Binder swaps against a bacterial RNase H type-1 domain-containing protein

The target was a bacterial RNase H type-1 domain-containing protein.

Target sequence: MPNKITIYTDGGARGNPGPAAIGVVIYGVGEKPLRQVGEHIGNATNNQAEYQALIRGLKEAESLEAKELTCFLDSELVVRQLTGKYKVKEQELKLLAAEVFKLSNKFLSVEYKHVPREKNKLADKLVNEALDEST

Starting minibinder sequence: QLKELFDYLFDLLWKYNANRNYKANGEEEEEEEEEEYDEDEYEKYKEEYGMYIEDGKIYDKNGEEVDIDDAFYKFEKLAKLLQQ

Modelled complex:
Amino acid sequence: MPNKITIYTDGGARGNPGPAAIGVVIYGVGEKPLRQVGEHIGNATNNQAEYQALIRGLKEAESLEAKELTCFLDSELVVRQLTGKYKVKEQELKLLAAEVFKLSNKFLSVEYKHVPREKNKLADKLVNEALDEST
Amino acid sequence: QLKELFDYLFDLLWKYNANRNYKANGEEEEEEEEEEYDEDEYEKYKEEYGMYIEDGKIYDKNGEEVDIDDAFYKFEKLAKLLQQ
């Protein structure tokens, strides 16, 4: 069981709101992903999809019994919200953020970092493939 | 009012999470906050709702620490009521 894992997430919608999907990629110590998830999530805003992708990533990490997580997100806004540097104002995002807080409390540590889109290509690909299949 | 209590409890949980992840790696100086609540309203809700956060822990009106799982449970119940 991996003690430390790295998670890349992406969420996106076609429209804001619109049909949305999530992408999650989890790495352990090797170069091959331990988990890959691409999934349609119905209608959402882009920010809602970003939070839902992270929620799914945290649930996958729990099932792997990981203890220390580093989460890379393409959204600087969400990273700033989760690190206490930017307020969450919208009620729907507060619900999703609280779910993230609850899940993250199950681990010894969770670190959130922003990553440029060009370094999040696999998660982005999973989102686009899920959107292409559902429409 | 349920929405105001919801917002207050969320802010407690948000601060709890931020303090749990606090690091001296120099990244606490960016506070790009929009106006949200004035300080007088926060103190009002602290007194009326009987929970507050101090040093990264949540306390009840008696000054006893609230288990974070109980705080999440109360938030979830309140969120459910608002969605009805």

Every structure and binding effect described here was predicted by computation, and none was measured.

Step 1. The binder swaps K15L+A24I+E36L came out ahead of the starting design in the prediction and became the running best. Neither A24 in helix 1 nor E36 in helix 2 had made a lasting target contact, whereas I24 lay against target S109 and L36 against target K87. Position 15 stayed out of the interface. The added nonpolar contact probably helped, since even lysine offers a hydrocarbon stretch for packing, but no swap was tested alone.

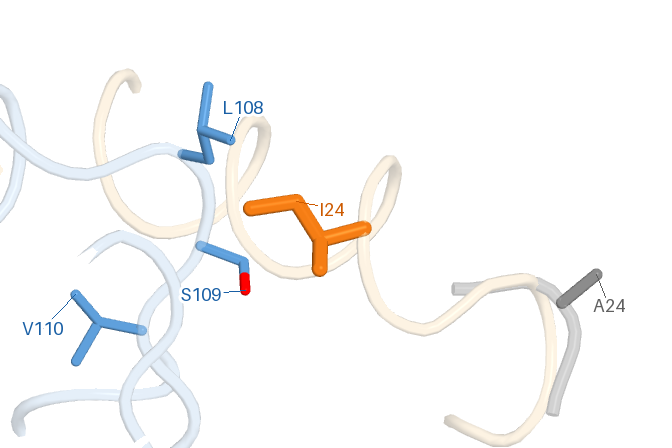
A24I near target L108, S109 and V110, with the old binder laid onto the new pose, the old side chain gray, the new one orange and target residues blue. Throughout, dashed lines are the polar contacts of just the one model drawn; the discussion ignores those that don't recur across predictions.

Step 2. F10L+I24L+F75L came out far behind the running best in the prediction and was discarded. Binder F10, in helix 1, had covered target V88, K94, A97, A98 and F101, while I24 had met target S109 and F75, in helix 4, target A98. The variant could not be placed reliably on the target. Leucine may have been too small to replace the aromatic rings, particularly across the broad patch under F10.

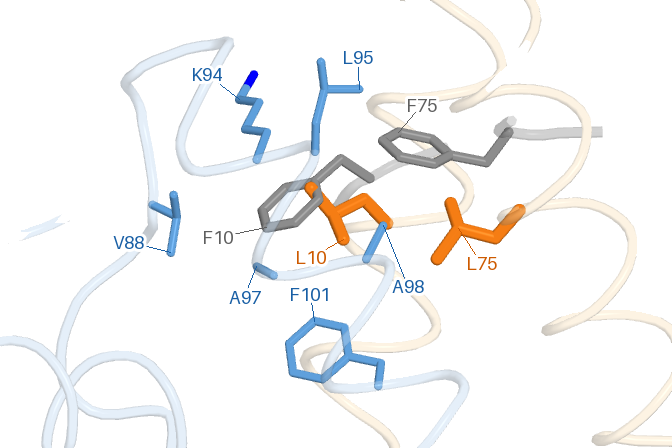
F10L and F75L with target V88, K94, L95, A97, A98 and F101.

Step 3. With F6Q+D7E+N17F, all in helix 1, the design fell behind in the prediction and was not kept. Binder Q6 traded the packing of F6 against target Q91, K94 and L95 for a hydrogen bond to Q91. E7 kept the charge of D7 but lost its salt bridge to target K94. F17 rested against target F101 and N105 but could not replace the hydrogen bond from N17 to the target L82 backbone. Nearby, binder Y16 lost its hydrogen bond to target N105, and binder R20 those to the target S104 and F107 backbones. Any of these losses could have contributed.

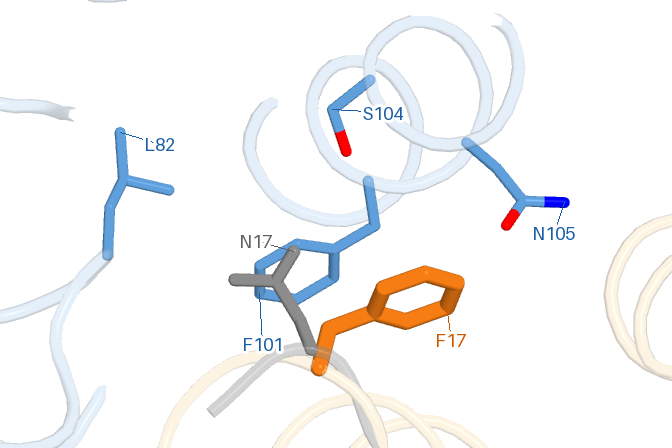
N17F with target L82, F101, S104 and N105.

Step 4. N17M+N25K+L36Y also came out behind, leaving the running best unchanged. Binder M17 still touched target F101 but made no hydrogen bond to L82. K25 lost the contact of N25 with target E111, and Y36 met target K85 instead of K87. New contacts from binder E27 to target K85 and from binder E35 to target K89 did not make up the difference. The same Y16 and R20 hydrogen bonds vanished as in step 3, suggesting that the small amide of N17 helped to seat this stretch of the binder helix.

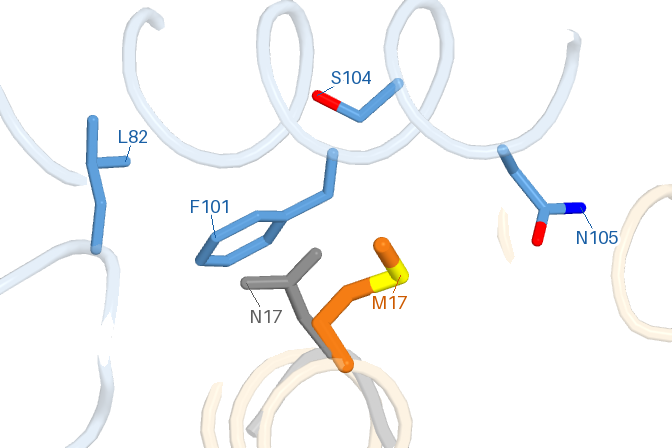
N17M with target L82, F101, S104 and N105.

Step 5. The prediction put L9I+W14F+N21Q ahead, and these helix 1 swaps were carried forward. Binder F14 gave up the tryptophan's hydrogen bond to the target Q81 backbone and its packing with Y86 and K87, but kept G84 and F101 and added V88. N21 had bonded to the target L82 backbone; the longer Q21 reached the target V110 backbone instead and lay against T83 and Y112. Position 9 had no lasting contact either way. Binder Y22 also gained a hydrogen bond to the target G84 backbone, and binder E27 a salt bridge to target K85, while binder N25 left target E111. The smaller ring and longer amide may together have improved the fit of the helix.

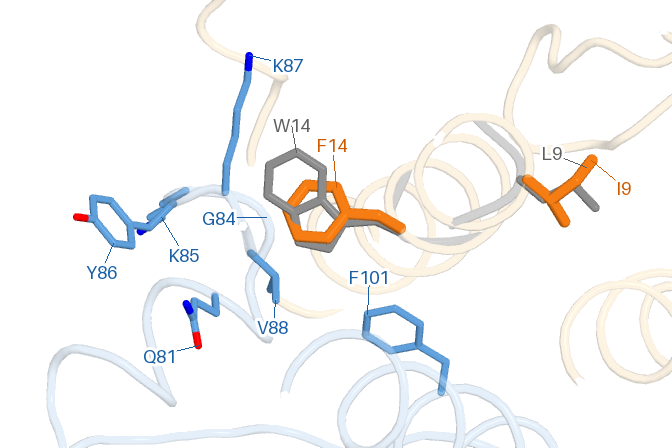
W14F and L9I with target residues including Q81, G84, V88 and F101.

Step 6. F10A+L13V+F72T finished far behind in the prediction and was dropped. No dependable model of the complex emerged. Binder F10 and F72, the latter in helix 4, had both pressed against target F101, with F72 also meeting K102, whereas L13 had only grazed F101. Shrinking all three side chains plausibly stripped away much of the nonpolar cover around that target ring.

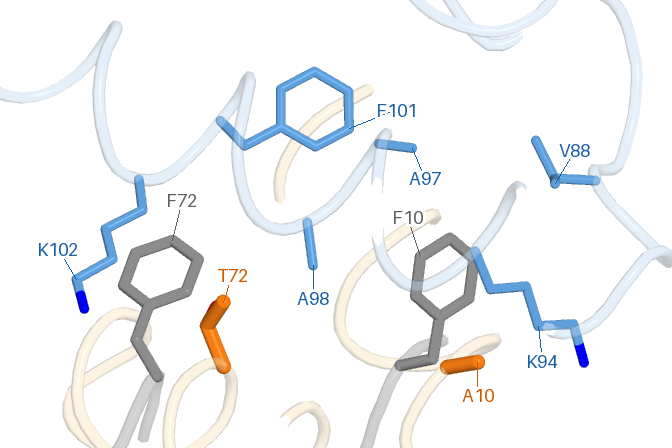
F10A and F72T with target V88, K94, A97, A98, F101 and K102.

Step 7. F6Y+Y16H+R20Q came out behind, so the running best stood. Binder Y6 added a hydrogen bond to the target Q91 backbone and stayed against Q91 and K94, but no longer reached L95. Binder Y16 and R20 had both hydrogen-bonded to target N105, and R20 also to the S104 and F107 backbones. The shorter H16 and Q20 merely brushed N105. Losing this polar network probably outweighed the gains, which included contact between binder F75 and target K94.

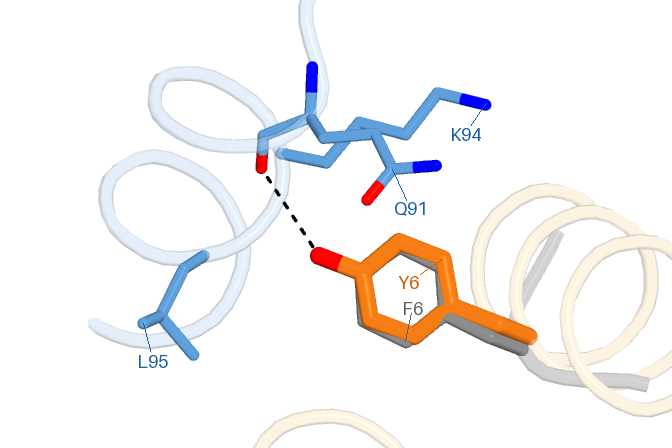
F6Y with target Q91, K94 and L95.

Step 8. For F14I+Y16M+E76P, the predicted result lay far behind, and the swaps were set aside. The binder's placement was too uncertain for new contacts to be read. The swaps removed the F14 ring from target G84, V88 and F101, the Y16 hydroxyl from target N105, and the E76 charge that had paired with target K102. Proline, which lacks a backbone amide hydrogen, may also have distorted binder helix 4.

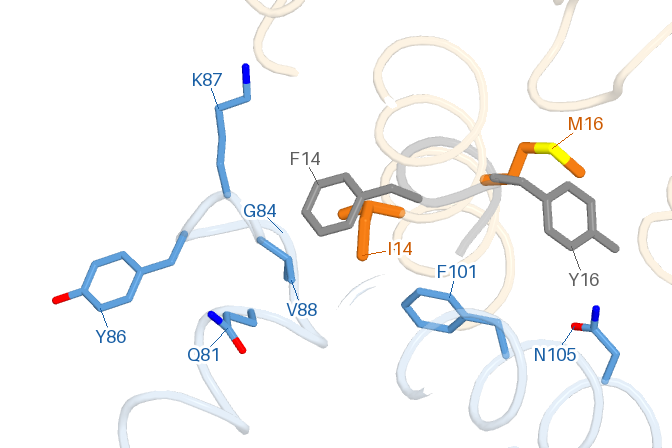
F14I and Y16M with target residues including G84, V88, F101 and N105.

Step 9. E27Q+E34I+I68L came out about level with the running best and was not adopted. Neutralizing binder loop residue E27 removed its salt bridge to target K85. In helix 2, I34 settled against target G84, K85 and Y86, where E34 had only skimmed K87. Position 68 remained at the fringe of target N105, and binder F75 gained contact with target K94. The added packing may have offset the lost charge pair, or neither may have mattered much.

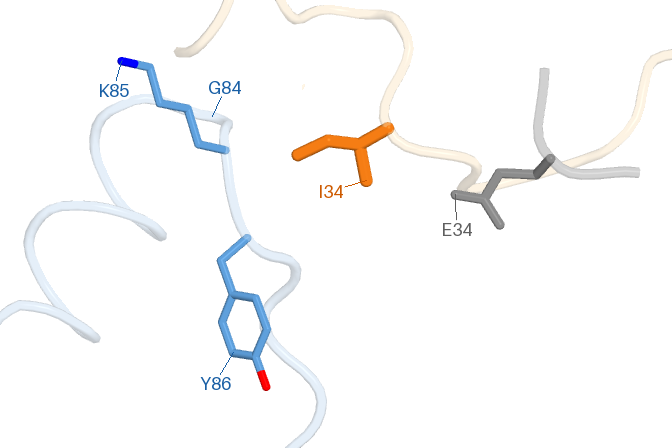
E34I with target G84, K85 and Y86, the old binder laid onto the new pose.

Step 10. E33V+Y37F+Y45K moved ahead in the prediction and became the running best. In a binder loop, Y37 had made no lasting target contact, but F37 lay against target K87, and the neighboring binder L36 gained contact with target K85. Removing the hydroxyl may have let the ring settle along the lysine's hydrocarbon chain. Positions 33 and 45, in helices 2 and 3, stayed out of the interface, although indirect effects could not be excluded.

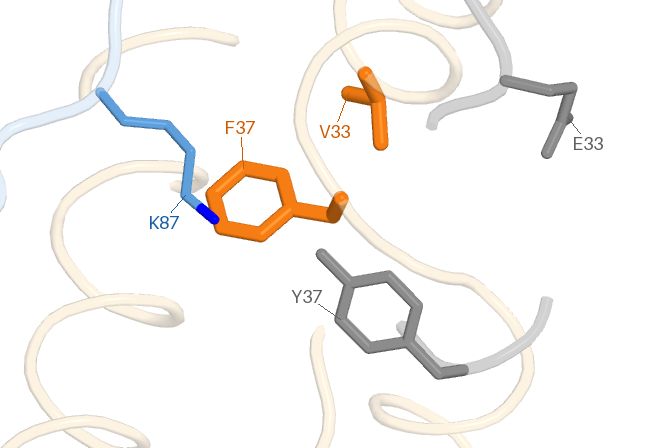
Y37F and E33V with target K87, the old binder laid onto the new pose.

Step 11. The prediction was essentially unchanged by E34L+Y73K+K80E, and the running best was retained. None of these binder positions, in helices 2 and 4, engaged the target consistently before or after. That probably explained why even a charge reversal at position 80 was tolerated.

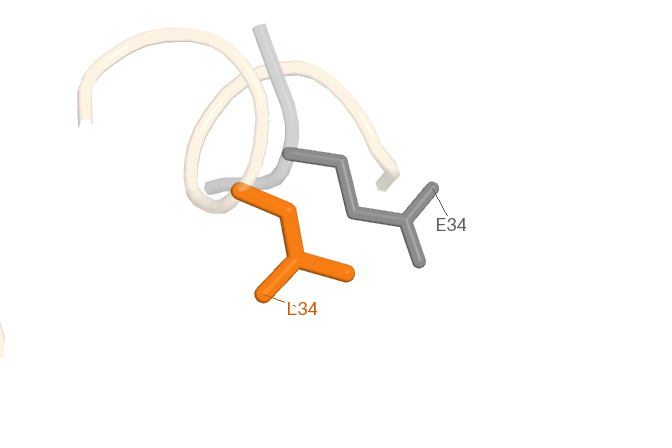
E34L, with no target residue near enough to be drawn.

Step 12. F10Y+F14Y+A18H came out far behind in the prediction and was rejected. Binder Y10 kept most of its packing but lost target A98, Y14 lost target V88, and position 18 stayed marginal. Binder F6 left target L95, binder Y16 stopped packing against target N105, and binder N17 exchanged its bond to the target L82 backbone for one to S104. Binder R20 and I24 gained contacts with the target N105 backbone and L108, respectively. These shifts did not fully explain so large a setback; the cost of burying hydroxyls against a mostly nonpolar patch was one possible cause.

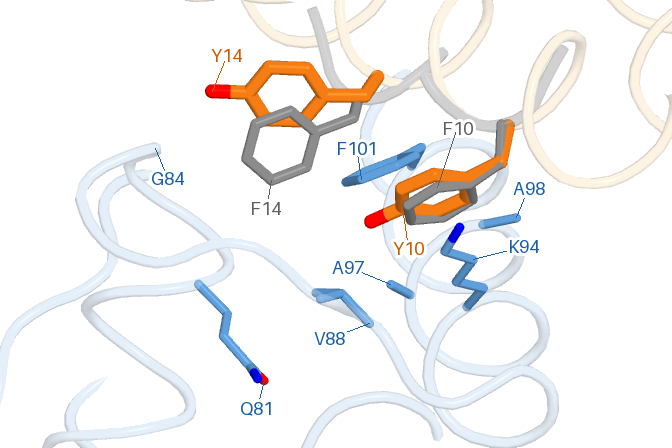
F10Y and F14Y with target residues including G84, V88, A98 and F101.

Step 13. K3L+Y22R+Y42L ended roughly even with the running best and was not carried forward. Binder L3 removed a positive charge close to target K94 and touched Q91. R22, however, lost the packing and backbone hydrogen bond that Y22 had made with target G84. Position 42 remained outside the interface, and binder R20 gained a bond to the target S104 backbone. Modest gains and losses may have cancelled.

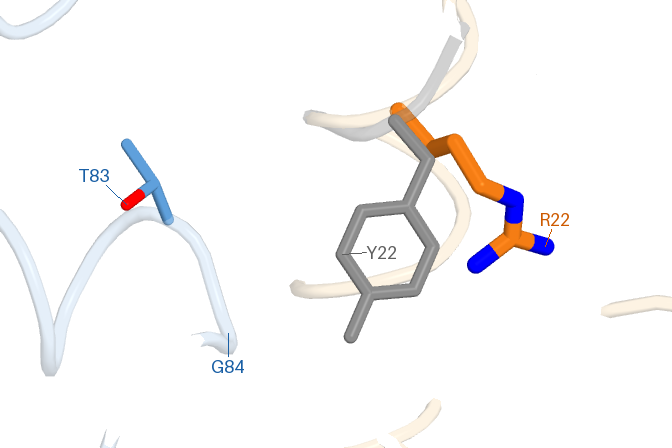
Y22R with target T83 and G84.

Step 14. The variant Y22N+I68Y+F72W came out behind and was dropped. In helix 4, Y68 reached target F101 and K102 and hydrogen-bonded to the A98 backbone, but W72 lay against A98 and K102, without the F101 contact of F72. Binder E76 lost its salt bridge to target K102, along with its unfavorable proximity to E99. N22 lost the bond to target G84, and binder Y16 its packing with target N105. Despite further gains at binder R20 and A79, the bulkier rings may have pushed helix 4 into a poorer fit.

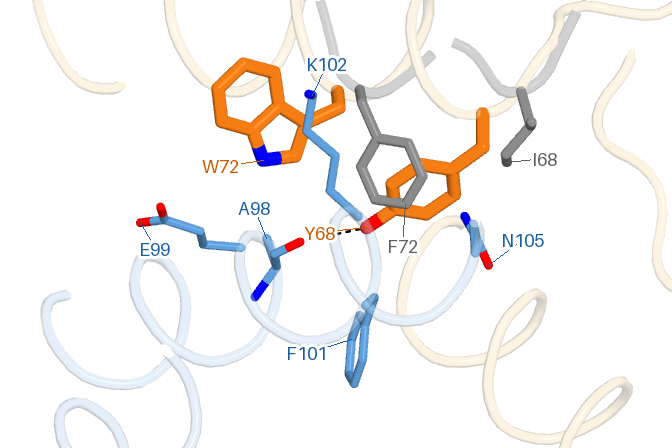
F72W and I68Y with target A98, E99, F101, K102 and N105.

Step 15. E32Q+F72L+A79V landed behind in the prediction, and the running best stayed. Binder L72 kept target K102 but lost F101, and Q32 loosened the contact of E32 with target K85. V79 met target L95 and binder L13 met target F101, but binder F10, Y16 and I24 lost packing with target A98, N105 and S109, respectively. Together with steps 6 and 14, this suggested that phenylalanine suited position 72 better than smaller or larger side chains.

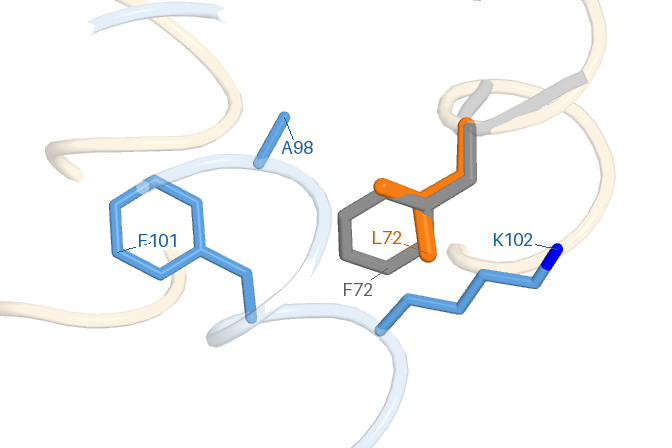
F72L with target A98, F101 and K102.

Step 16. F14D+Y22W+N25H came out far behind in the prediction and was discarded. Binder D14 still touched target F101 but lost G84 and V88. W22 lacked the hydrogen bond to target G84, while H25 gained packing with target E111. Binder E27 also lost its salt bridge to target K85, and the backbone bond of binder L36 and the packing of F37 with target K87 disappeared. A short, charged side chain in a nonpolar site plausibly loosened the hold on this whole target loop.

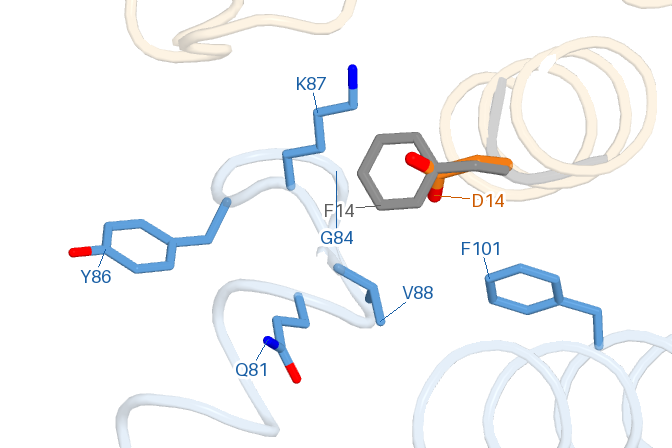
F14D with target Q81, G84, Y86, K87, V88 and F101.

The best design overall was that of step 10, which came out far ahead of the start in the prediction and had a confidently modelled interface. It carried L9I+W14F+K15L+N21Q+A24I+E33V+E36L+Y37F+Y45K.

Final sequence: QLKELFDYIFDLLFLYNANRQYKINGEEEEEEVEELFDEDEYEKKKEEYGMYIEDGKIYDKNGEEVDIDDAFYKFEKLAKLLQQ

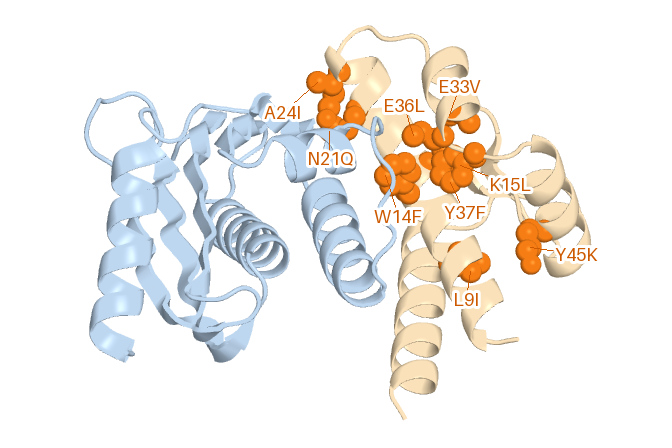
The final complex, with the target pale blue, the binder pale orange and side chains that differ from the start as orange spheres.

Because swaps were always grouped, preferences at single positions remained inferences. The predictions favored a core of phenylalanines at binder positions 10, 14 and 72, gathered around target F101 and extending to V88, A97 and A98. Binder F6 and F75 continued this surface over target L95, flanked by salt bridges from binder D7 to target K94 and from binder E76 to target K102.

Beside the core, the predictions favored hydrogen-bonding side chains of suitable reach: binder N17 for the target L82 backbone, Y16 and R20 for target N105 and the nearby backbone, and Q21 for the target V110 backbone. At the rim they favored nonpolar residues, with binder I24 against target S109 and binder L36 and F37 along the target K85 to K87 loop. The changes to avoid, on these predictions, were shrinking the core rings, adding hydroxyls or charge at binder positions 10 and 14, crowding positions 68 and 72, making position 17 hydrophobic, and shortening the hydrogen-bond donors at positions 16 and 20.